Client: The target is a DUF3572 domain-containing protein from Aureimonas ureilytica, and the binder is an antibody Fv.

Target sequence: MRDRKTRSGKDAETIGIEALSFLASDQDLMQRFLDVTGIEADEVRTLVSHQSFFVGVLDFISAHEPTLMTFCGFAALQPDEVSNARRKLDAGW

Starting design: VH: EVQLVQSGAEVKKPGESLRISCKGSGYDFTRYSIEWVRQMPGKGLEWMGDIGSSNSRTTYSPSFQGHVTISADKSISTAYLQWSSLKASDTAMYYCARIDIQILFQLKYWGQGTLVTVSS VL: DIVMTQTPLSLPVTPGEPASISCKSSQSLLHSRLRKNSLTWYLQKPGQSPQLLIYWASNRASGVPDRFSGSGSGTDFTLKISRVEAEDVGVYYCQNMDVDTLTFGQGTKLEIK

In silico complex, binder last:
């Protein structure tokens, strides 16, 4: 029997929603996301209806390992659950 | 700190033109739409429409389409609400507002309001 | 088009007593991708601009006292004030934000008896 961190079992859509909540919880991080992507804050309202928006959020978080690890703590995830969620959202896997 | 400062009260006659303004400060004006809300005397809040501050894309409530013009000048961080020919029924308080992205799309920031009085 | 219906329209309350305001929408306000109800409450005190009270049905805005609470889902929402104070007088609005439009309820005027 192995002791290990419990995997969340969260689906990819839930992980995407929690990633957006994570950005929203940190004003500087949200602002950097908007700056990098060129998205207006009000456009987010429309963009959240599209899975590709959440792929972009996960890509932004994953691009900086300390940010990714902080998100994993926030959402109680393992890092590979994030990459798997990104893949599923992007390709429907 | 985020502020929306509106132009002062107006007293006009029917048929006159008018443009009122909403100046945003304390944030990157080009990142947020400006919403316009009407409140007729003794009545509730009515959404009129909005404008994307960087691209000038407008959305109008069906009730206001064709009756007002919403515009912006991003070089001075200002949105406008404009009538070409005022009617007495345009007498109202007009607010501009902006969302807070931290709470995802909720109007947290409001201007102080511009009272427009249209009377003979 | 979403219609937001508030009841009551006028609410006289004795100080220290609870108050409850209902908001009903003609369609579900559940945002399918965010899995949250897009329902907001505002207070407009006499002579002031509207101020945000509750967002996403149940979250208090910064600085809002905990005597205010929001609840509900789908089409039925409630704002409760556990003990009304004199500073709570004003008009309460529920509001939905759809993809590209905003809709307010008619407002509920809360007054001290």
């Amino acid at each position: 029997m192995r002791d290990r961190k419990t995997r969340s079992g969260k689906d990819a859509e839930t992980i995407g929603i929690e990633a957006l909540s994570f950005l929203a919880s940190d004003q500087d991080l949200m602002q950097r996301f908007l700056d990098v992507t060129g998205i207006e804050a009000d456009e987010v309202r429309t963009l959240v209806s599209h899975q590709s928006f959440f792929v972009g959020v996960l890509d932004f978080i994953s691009a900086h390992e300390p940010t990714l690890m902080t998100f994993c703590g926030f959402a109680a995830l393992q890092p590979d659950e994030v990459s798997n969620a990104r893949r599923k959202l992007d390709a429907g896997w | 700190e985020v502020q929306l400062v509106q132009s002062g009260a107006e007293v006009k006659k029917p048929g006159e033109s008018l443009r009122i303004s909403c100046k945003g400060s304390g944030y990157d004006f080009t990142r947020y739409s400006i919403e316009w809300v009407r409140q007729m005397p003794g009545k509730g809040l009515e959404w009129m429409g909005d404008i994307g501050s960087s691209n000038s894309r407008t959305t109008y409530s069906p009730s206001f389409q064709g009756h007002v013009t919403i515009s912006a000048d991003k070089s001075i961080s200002t949105a406008y609400l404009q009538w070409s020919s005022l009617k007495a029924s345009d007498t109202a308080m007009y607010y501009c507002a902006r969302i807070d992205i931290q709470i995802l799309f909720q109007l947290k920031y409001w201007g102080q309001g511009t009272l427009v009085t249209v009377s003979s | 088009d979403i219609v937001m219906t508030q009841t009551p329209l006028s609410l006289p309350v004795t100080p220290g007593e609870p108050a409850s305001i209902s908001c009903k929408s003609s369609q579900s306000l559940l945002h399918s991708r965010l899995r949250k109800n897009s329902l907001t409450w505002y207070l407009q005190k006499p002579g002031q601009s509207p101020q945000l009270l509750i967002y996403w049905a149940s979250n208090r805005a910064s600085g809002v006292p905990d005597r205010f609470s929001g609840s509900g889902s789908g089409t039925d929402f409630t704002l409760k004030i556990s003990r009304v104070e004199a500073e709570d007088v004003g008009v309460y609005y529920c509001q939905n934000m759809d993809v590209d439009t905003l809709t307010f309820g008619q407002g509920t005027k809360l007054e001290i008896k």

How does this design sit on the target?

Consultant: The structures and effects I describe all come from computation, not from experiment. Numbering is sequential along each chain rather than by an antibody scheme, and binder residues carry VH or VL.

The site is mostly helical. In CDR-H1, VH Arg31 forms a salt bridge with target Asp35 and hydrogen bonds to the target backbone at Leu34, Ile39 and Ala41. CDR-H3 lays VH Ile99, Ile101, Leu104 and Phe105 over a surface that includes target Leu20, Met30, Ala41, Val44 and Val48. VH Asp50 pairs with target Arg45, while VH Ser33 and Glu35 lie by target Asp42. From CDR-L1, VL Arg33 and Arg35 reach the acidic area around target Glu13.

Client: What happens with VH R31Y and VL L34A?

Consultant: Predicted affinity decreases sharply, and the design cannot be placed reliably on the target, so only the old contacts guide us. Tyrosine lacks the charge that pairs VH Arg31 with target Asp35, and alanine is probably too short to replace VL Leu34 against target Val48. Either loss could be responsible. The starting design remains the parent sequence.

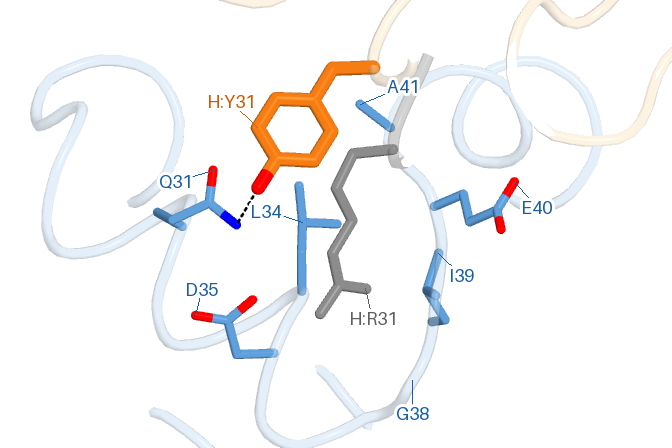
VH R31Y is shown near target Leu34, Asp35, Ile39 and Ala41, with the old side chain gray, the new one orange and target residues blue. Only one of the repeated predictions is pictured each time, with dashes for its possible hydrogen bonds; some don't hold up in repeat predictions, and the text doesn't count them.

Client: How about VH Y32F with VH I99T?

Consultant: This design is a poorer predicted binder and is dropped. VH Phe32 rests on target Ala41 just as the tyrosine does. VH Ile99 lies against target Ala41 and Asp42, whereas the smaller, more polar threonine makes no lasting contact. That lost packing is a plausible cause, though the two mutations are not separated.

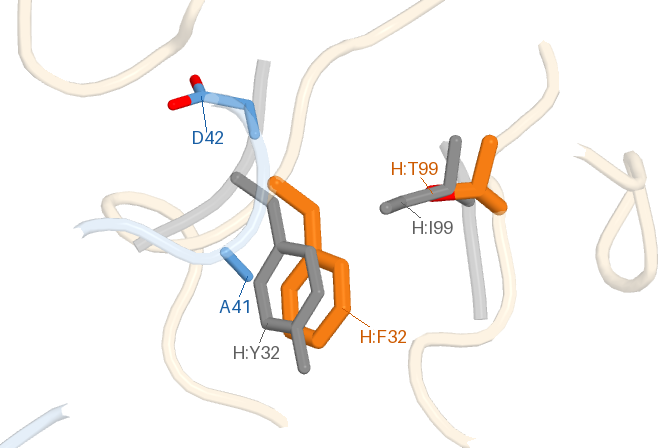
VH Y32F and VH I99T are shown with target Ala41 and Asp42.

Client: And VH F105R with VL D98N?

Consultant: The pair is predicted to be severely damaging, and no dependable binding mode emerges. In the parent sequence, which stays, VH Phe105 covers target Val44, Arg45 and Val48. Arginine would bring a positive charge onto those valines and beside another arginine, probably a poor match. VL Asp98 only grazes target Arg45, but removing its charge may contribute.

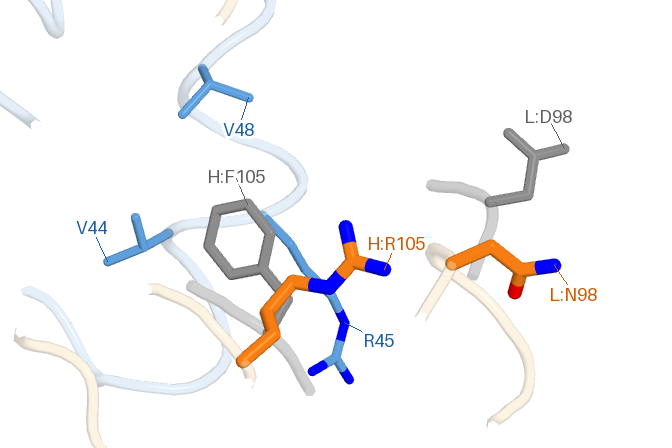
VH F105R and VL D98N appear beside target Val44, Arg45 and Val48.

Client: What if those positions take VH F105L and VL D98I?

Consultant: That design is predicted to bind far more weakly, again with no trustworthy placement, and is not kept. Leucine keeps VH position 105 hydrophobic, so the patch around target Val44 and Val48 may need the breadth of an aromatic ring. However, VL Asp98 again loses its charge near target Arg45, which leaves the cause open.

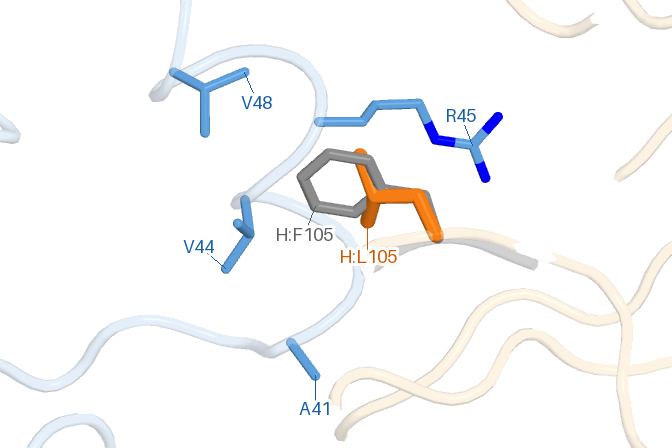
VH F105L is drawn with target Ala41, Val44, Arg45 and Val48.

Client: What do VH Y32F and VH S33K do together?

Consultant: Predicted affinity decreases, so the parent sequence stands. VH Phe32 still meets target Ala41. VH Lys33 keeps the serine's packing and backbone hydrogen bond with target Asp42, but loses the side-chain hydrogen bond and puts its charge near target Arg45. Repulsion there may outweigh any attraction to the aspartate.

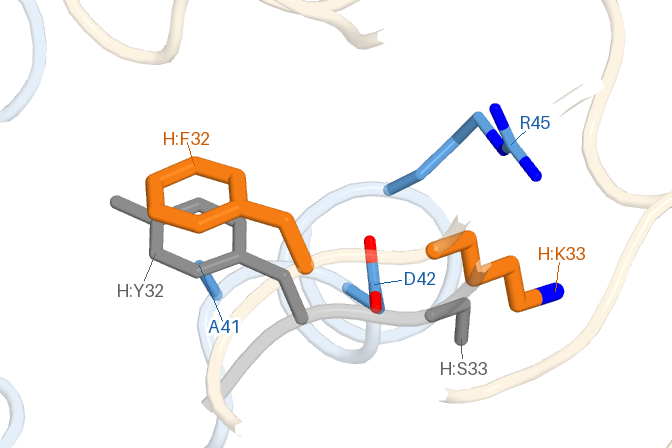
VH S33K and VH Y32F are shown near target Ala41, Asp42 and Arg45.

Client: What about VH Q102N alone?

Consultant: It is predicted to bind more tightly and becomes the parent sequence. Like the glutamine, VH Asn102 hydrogen bonds to the backbone of target Ala24 and leans on target Gln27. Nearby, VH Leu104 gains contact with target Ala24, while hydrogen bonds disappear between VH Ser33 and target Asp42 and between VL Arg33 and target Gln51. The shorter amide may let the loop settle closer, but these mixed changes do not clearly explain the gain.

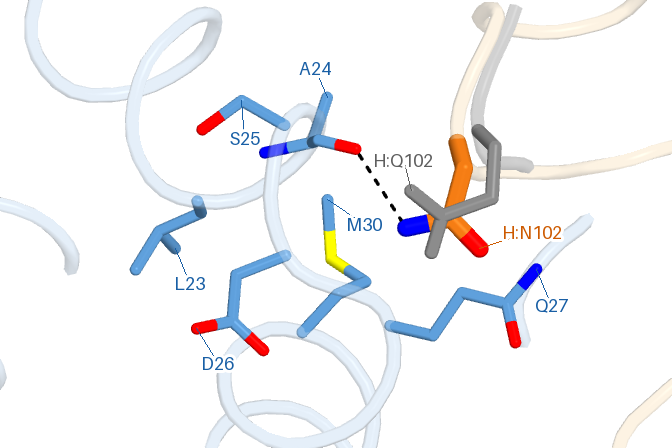
VH Q102N is shown among target Leu23, Ala24, Gln27 and Met30.

Client: How does VL R33G fare on that background?

Consultant: It is predicted to be tolerated, with essentially no change, and is not adopted. VL Arg33 forms a salt bridge with target Glu13 and lies across target Val48, Ser49 and Phe54, whereas glycine only skims the surface. VL Arg35 also loses its bridge to target Glu13, though VH Ser33 regains its hydrogen bond to target Asp42. The arginine's contacts seem to bring little net benefit, perhaps because ordering and desolvating a long charged side chain is costly.

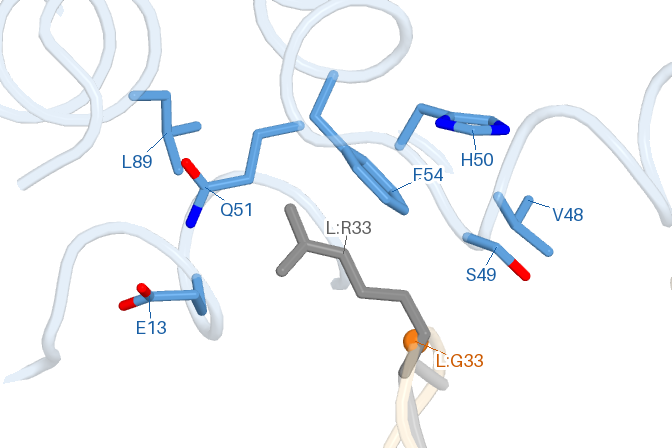
VL R33G is drawn with target Glu13, Val48, Ser49 and Phe54.

Client: What comes of VH T30S with VH I101K?

Consultant: A much poorer predicted binder results, with no credible docked arrangement, and the parent sequence is unchanged. VH Thr30 hardly reaches target Glu40, but VH Ile101 nestles among target Met30, Ala41 and Val44. Burying a lysine's charge in that nonpolar patch is the likelier problem, although neither mutation is seen alone.

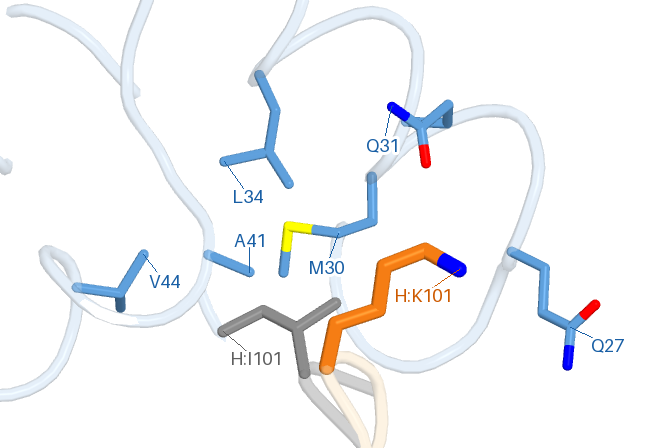
VH I101K appears with target Met30, Leu34, Ala41 and Val44.

Client: And VH S53L combined with VL R33G?

Consultant: Predicted affinity increases, and both mutations enter the parent sequence. VL Gly33 again gives up the arginine's salt bridge and packing. Since that was neutral alone, the gain probably comes from VH S53L, at least in this pairing.

VH Ser53 has no stable contact, while the backbone of VH Leu53 hydrogen bonds to target Asp42. VH Arg31 adds a salt bridge to target Glu40 and a backbone hydrogen bond with target Asp42, and VH Ser54 settles against target Glu40. Target Asp42 loses its packing and backbone bond with VH Ser33, but also escapes the like charge of VH Glu35. The leucine thus seems to act by reseating the loops rather than through contacts of its own side chain.

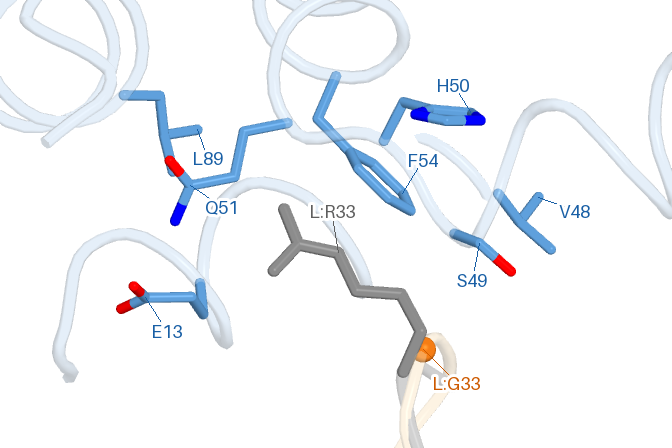
VL R33G is shown near target Glu13, Val48, Gln51 and Phe54.

Client: What is the effect of VL R35E and VL D98E?

Consultant: The design is predicted to bind more weakly and is set aside. VL Arg35 forms a salt bridge with target Asp11, hydrogen bonds to target Thr14 and rests against target Glu13 and Ile17. Glutamate retains only the Ile17 contact, and its charge presumably suits this acidic area poorly. VL position 98 stays at the fringe of target Arg45 with either acid.

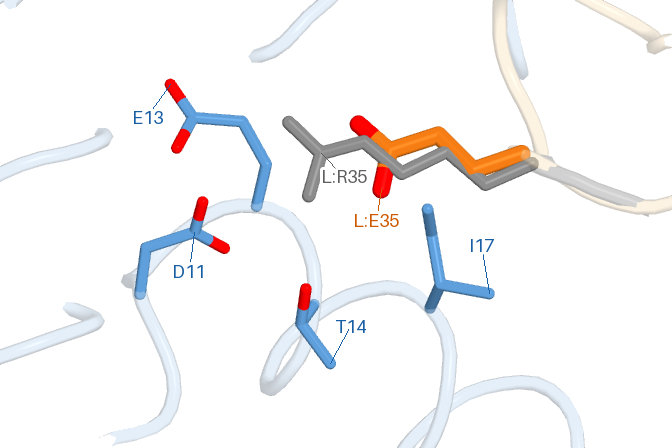
VL R35E is drawn with target Asp11, Glu13, Thr14 and Ile17.

Client: How about VL V99P?

Consultant: This mutation is predicted to be damaging, so the valine stays. The backbone hydrogen bond from VL position 99 to target Arg45 survives, yet the one from VH Ser54 to target Asp42 is lost. Proline's rigidity might shift how the whole Fv sits, but the local contacts do not account for the result.

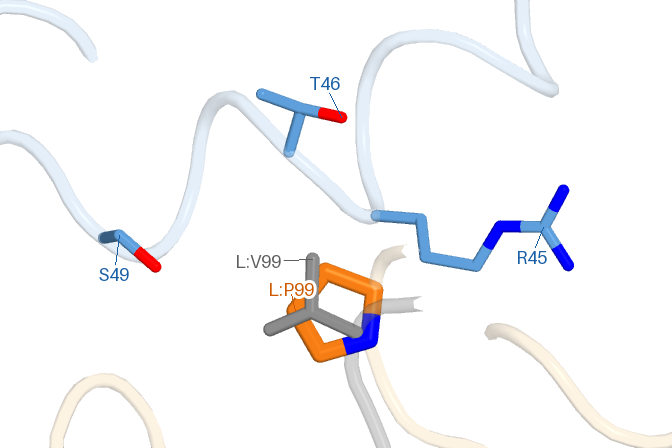
VL V99P appears beside target Arg45, Thr46 and Ser49.

Client: What about VH I101A with VL D98E?

Consultant: Predicted affinity decreases greatly, and neither is retained. VH Ile101 fits against target Met30 and Val44, while alanine only brushes target Met30 and Ala41. VL Glu98 remains as marginal to target Arg45 as the aspartate, so an underfilled hydrophobic patch is the more plausible explanation.

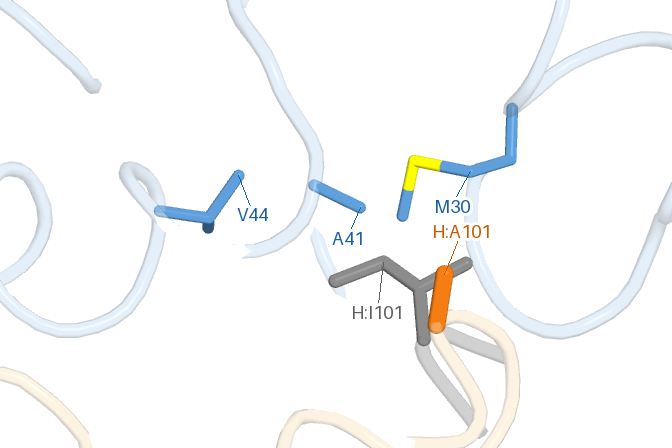
VH I101A is shown with target Met30, Ala41 and Val44.

Client: And VH Y32T with VH I101F?

Consultant: It is a far poorer predicted binder, and the parent sequence holds. VH Phe101 touches target Ala41 instead of Met30 and Val44, and VH Thr32 keeps little of the tyrosine's contact with that alanine. VH Arg31 and Leu53 lose their backbone bonds to target Asp42. New contacts, including a salt bridge from VH Arg57 to target Glu43, do not compensate. The ring may fit badly where isoleucine sits, though losing the tyrosine could matter too.

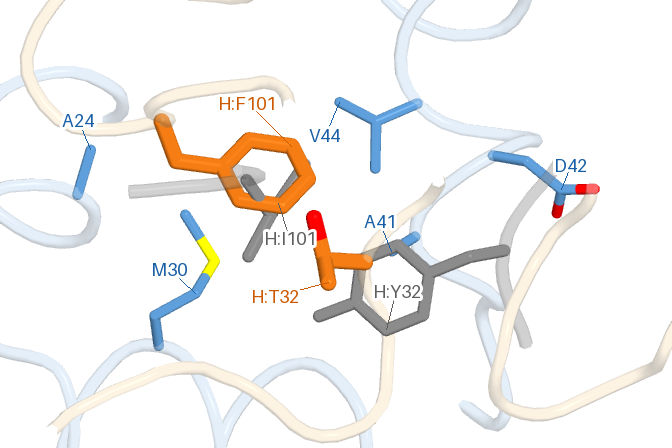
VH I101F and VH Y32T are drawn with target Met30, Ala41, Asp42 and Val44.

Client: What happens with VH S54R and VH F105Q?

Consultant: They are predicted to be highly damaging, leaving the complex too uncertain to read, and are discarded. VH Ser54 lies against target Glu40 and bonds to target Asp42 through both backbone and hydroxyl, an arrangement that bulky arginine may disrupt. Glutamine would replace the ring of VH Phe105 with a polar group over target Val44 and Val48. Both could contribute.

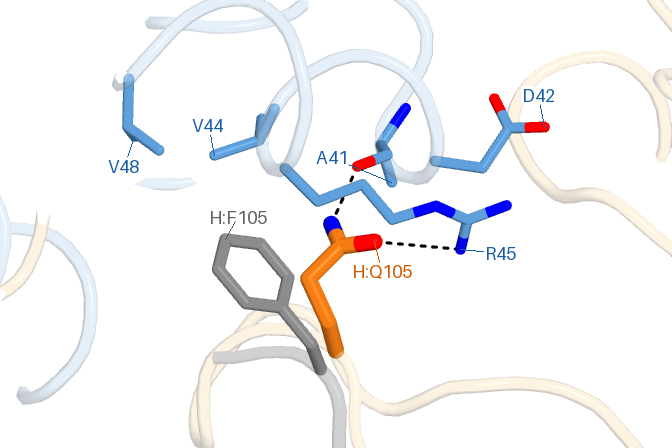
VH F105Q is shown near target Val44, Arg45 and Val48.

Client: How do VH G52A and VH L104I fare?

Consultant: The pair is predicted to be advantageous and is carried forward. VH Gly52 scarcely meets target Asp42, whereas alanine's added methyl group lets it press against that residue. VH Ile104 covers target Leu20 and Ala24 as the leucine does. Filling a small gap is the visible change, but isoleucine's different branching may also help.

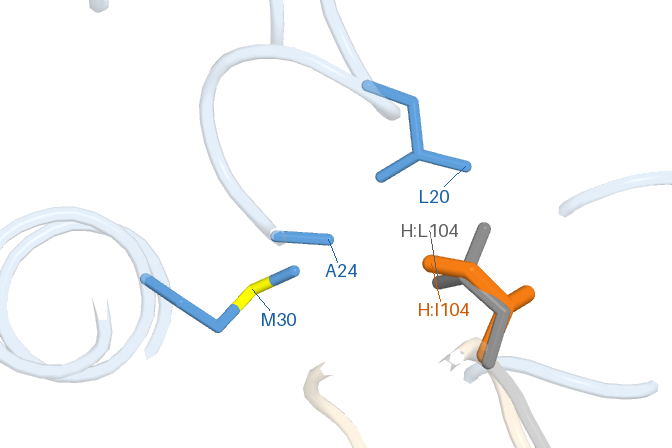
VH L104I appears with target Leu20, Ala24 and Met30.

Client: Which design is best overall?

Consultant: The one carrying VH G52A, S53L, Q102N and L104I with VL R33G. It is predicted to bind far more tightly than the starting design, and its interface is modelled with confidence.

Its sequence is: VH: EVQLVQSGAEVKKPGESLRISCKGSGYDFTRYSIEWVRQMPGKGLEWMGDIALSNSRTTYSPSFQGHVTISADKSISTAYLQWSSLKASDTAMYYCARIDINIIFQLKYWGQGTLVTVSS VL: DIVMTQTPLSLPVTPGEPASISCKSSQSLLHSGLRKNSLTWYLQKPGQSPQLLIYWASNRASGVPDRFSGSGSGTDFTLKISRVEAEDVGVYYCQNMDVDTLTFGQGTKLEIK

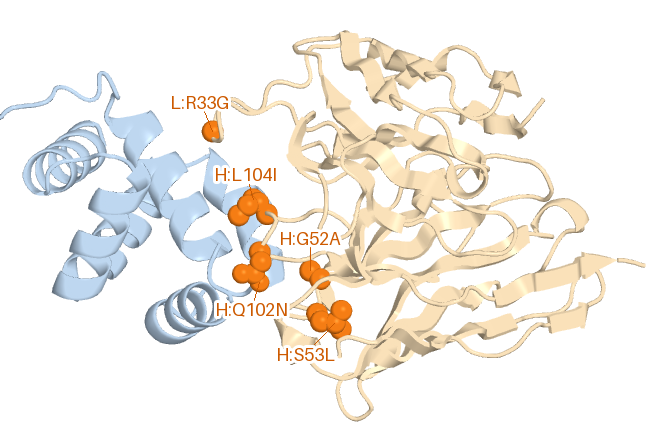
The whole final complex is shown with the target pale blue, the binder pale orange and the side chains that differ from the start as orange spheres.

Client: So what does this target want from a binder?

Consultant: The predictions favor a closely fitted hydrophobic center: VH Ile101 on target Met30 and Val44, aromatic VH Phe105 over target Val44, Arg45 and Val48, and a branched aliphatic residue at VH 104 on target Leu20 and Ala24. Beside these, they prefer the short amide of asparagine at VH 102.

Around that center they favor complementary charges, with VH Arg31 facing target Asp35 and Glu40, VL Arg35 facing target Asp11, and VH Asp50, never varied, facing target Arg45. Target Asp42 is best held by small VH Ala52 and Ser54 and the backbone of VH Leu53, away from VH Glu35. VL position 33 can do without a side chain.

They argue against proline at VL 99 and, less certainly because these mutations come in pairs, against charging or resizing VH Ile101, replacing VH Phe105 or Arg31, shrinking VH Ile99, reversing the charge of VL Arg35, or placing a positive charge near target Arg45.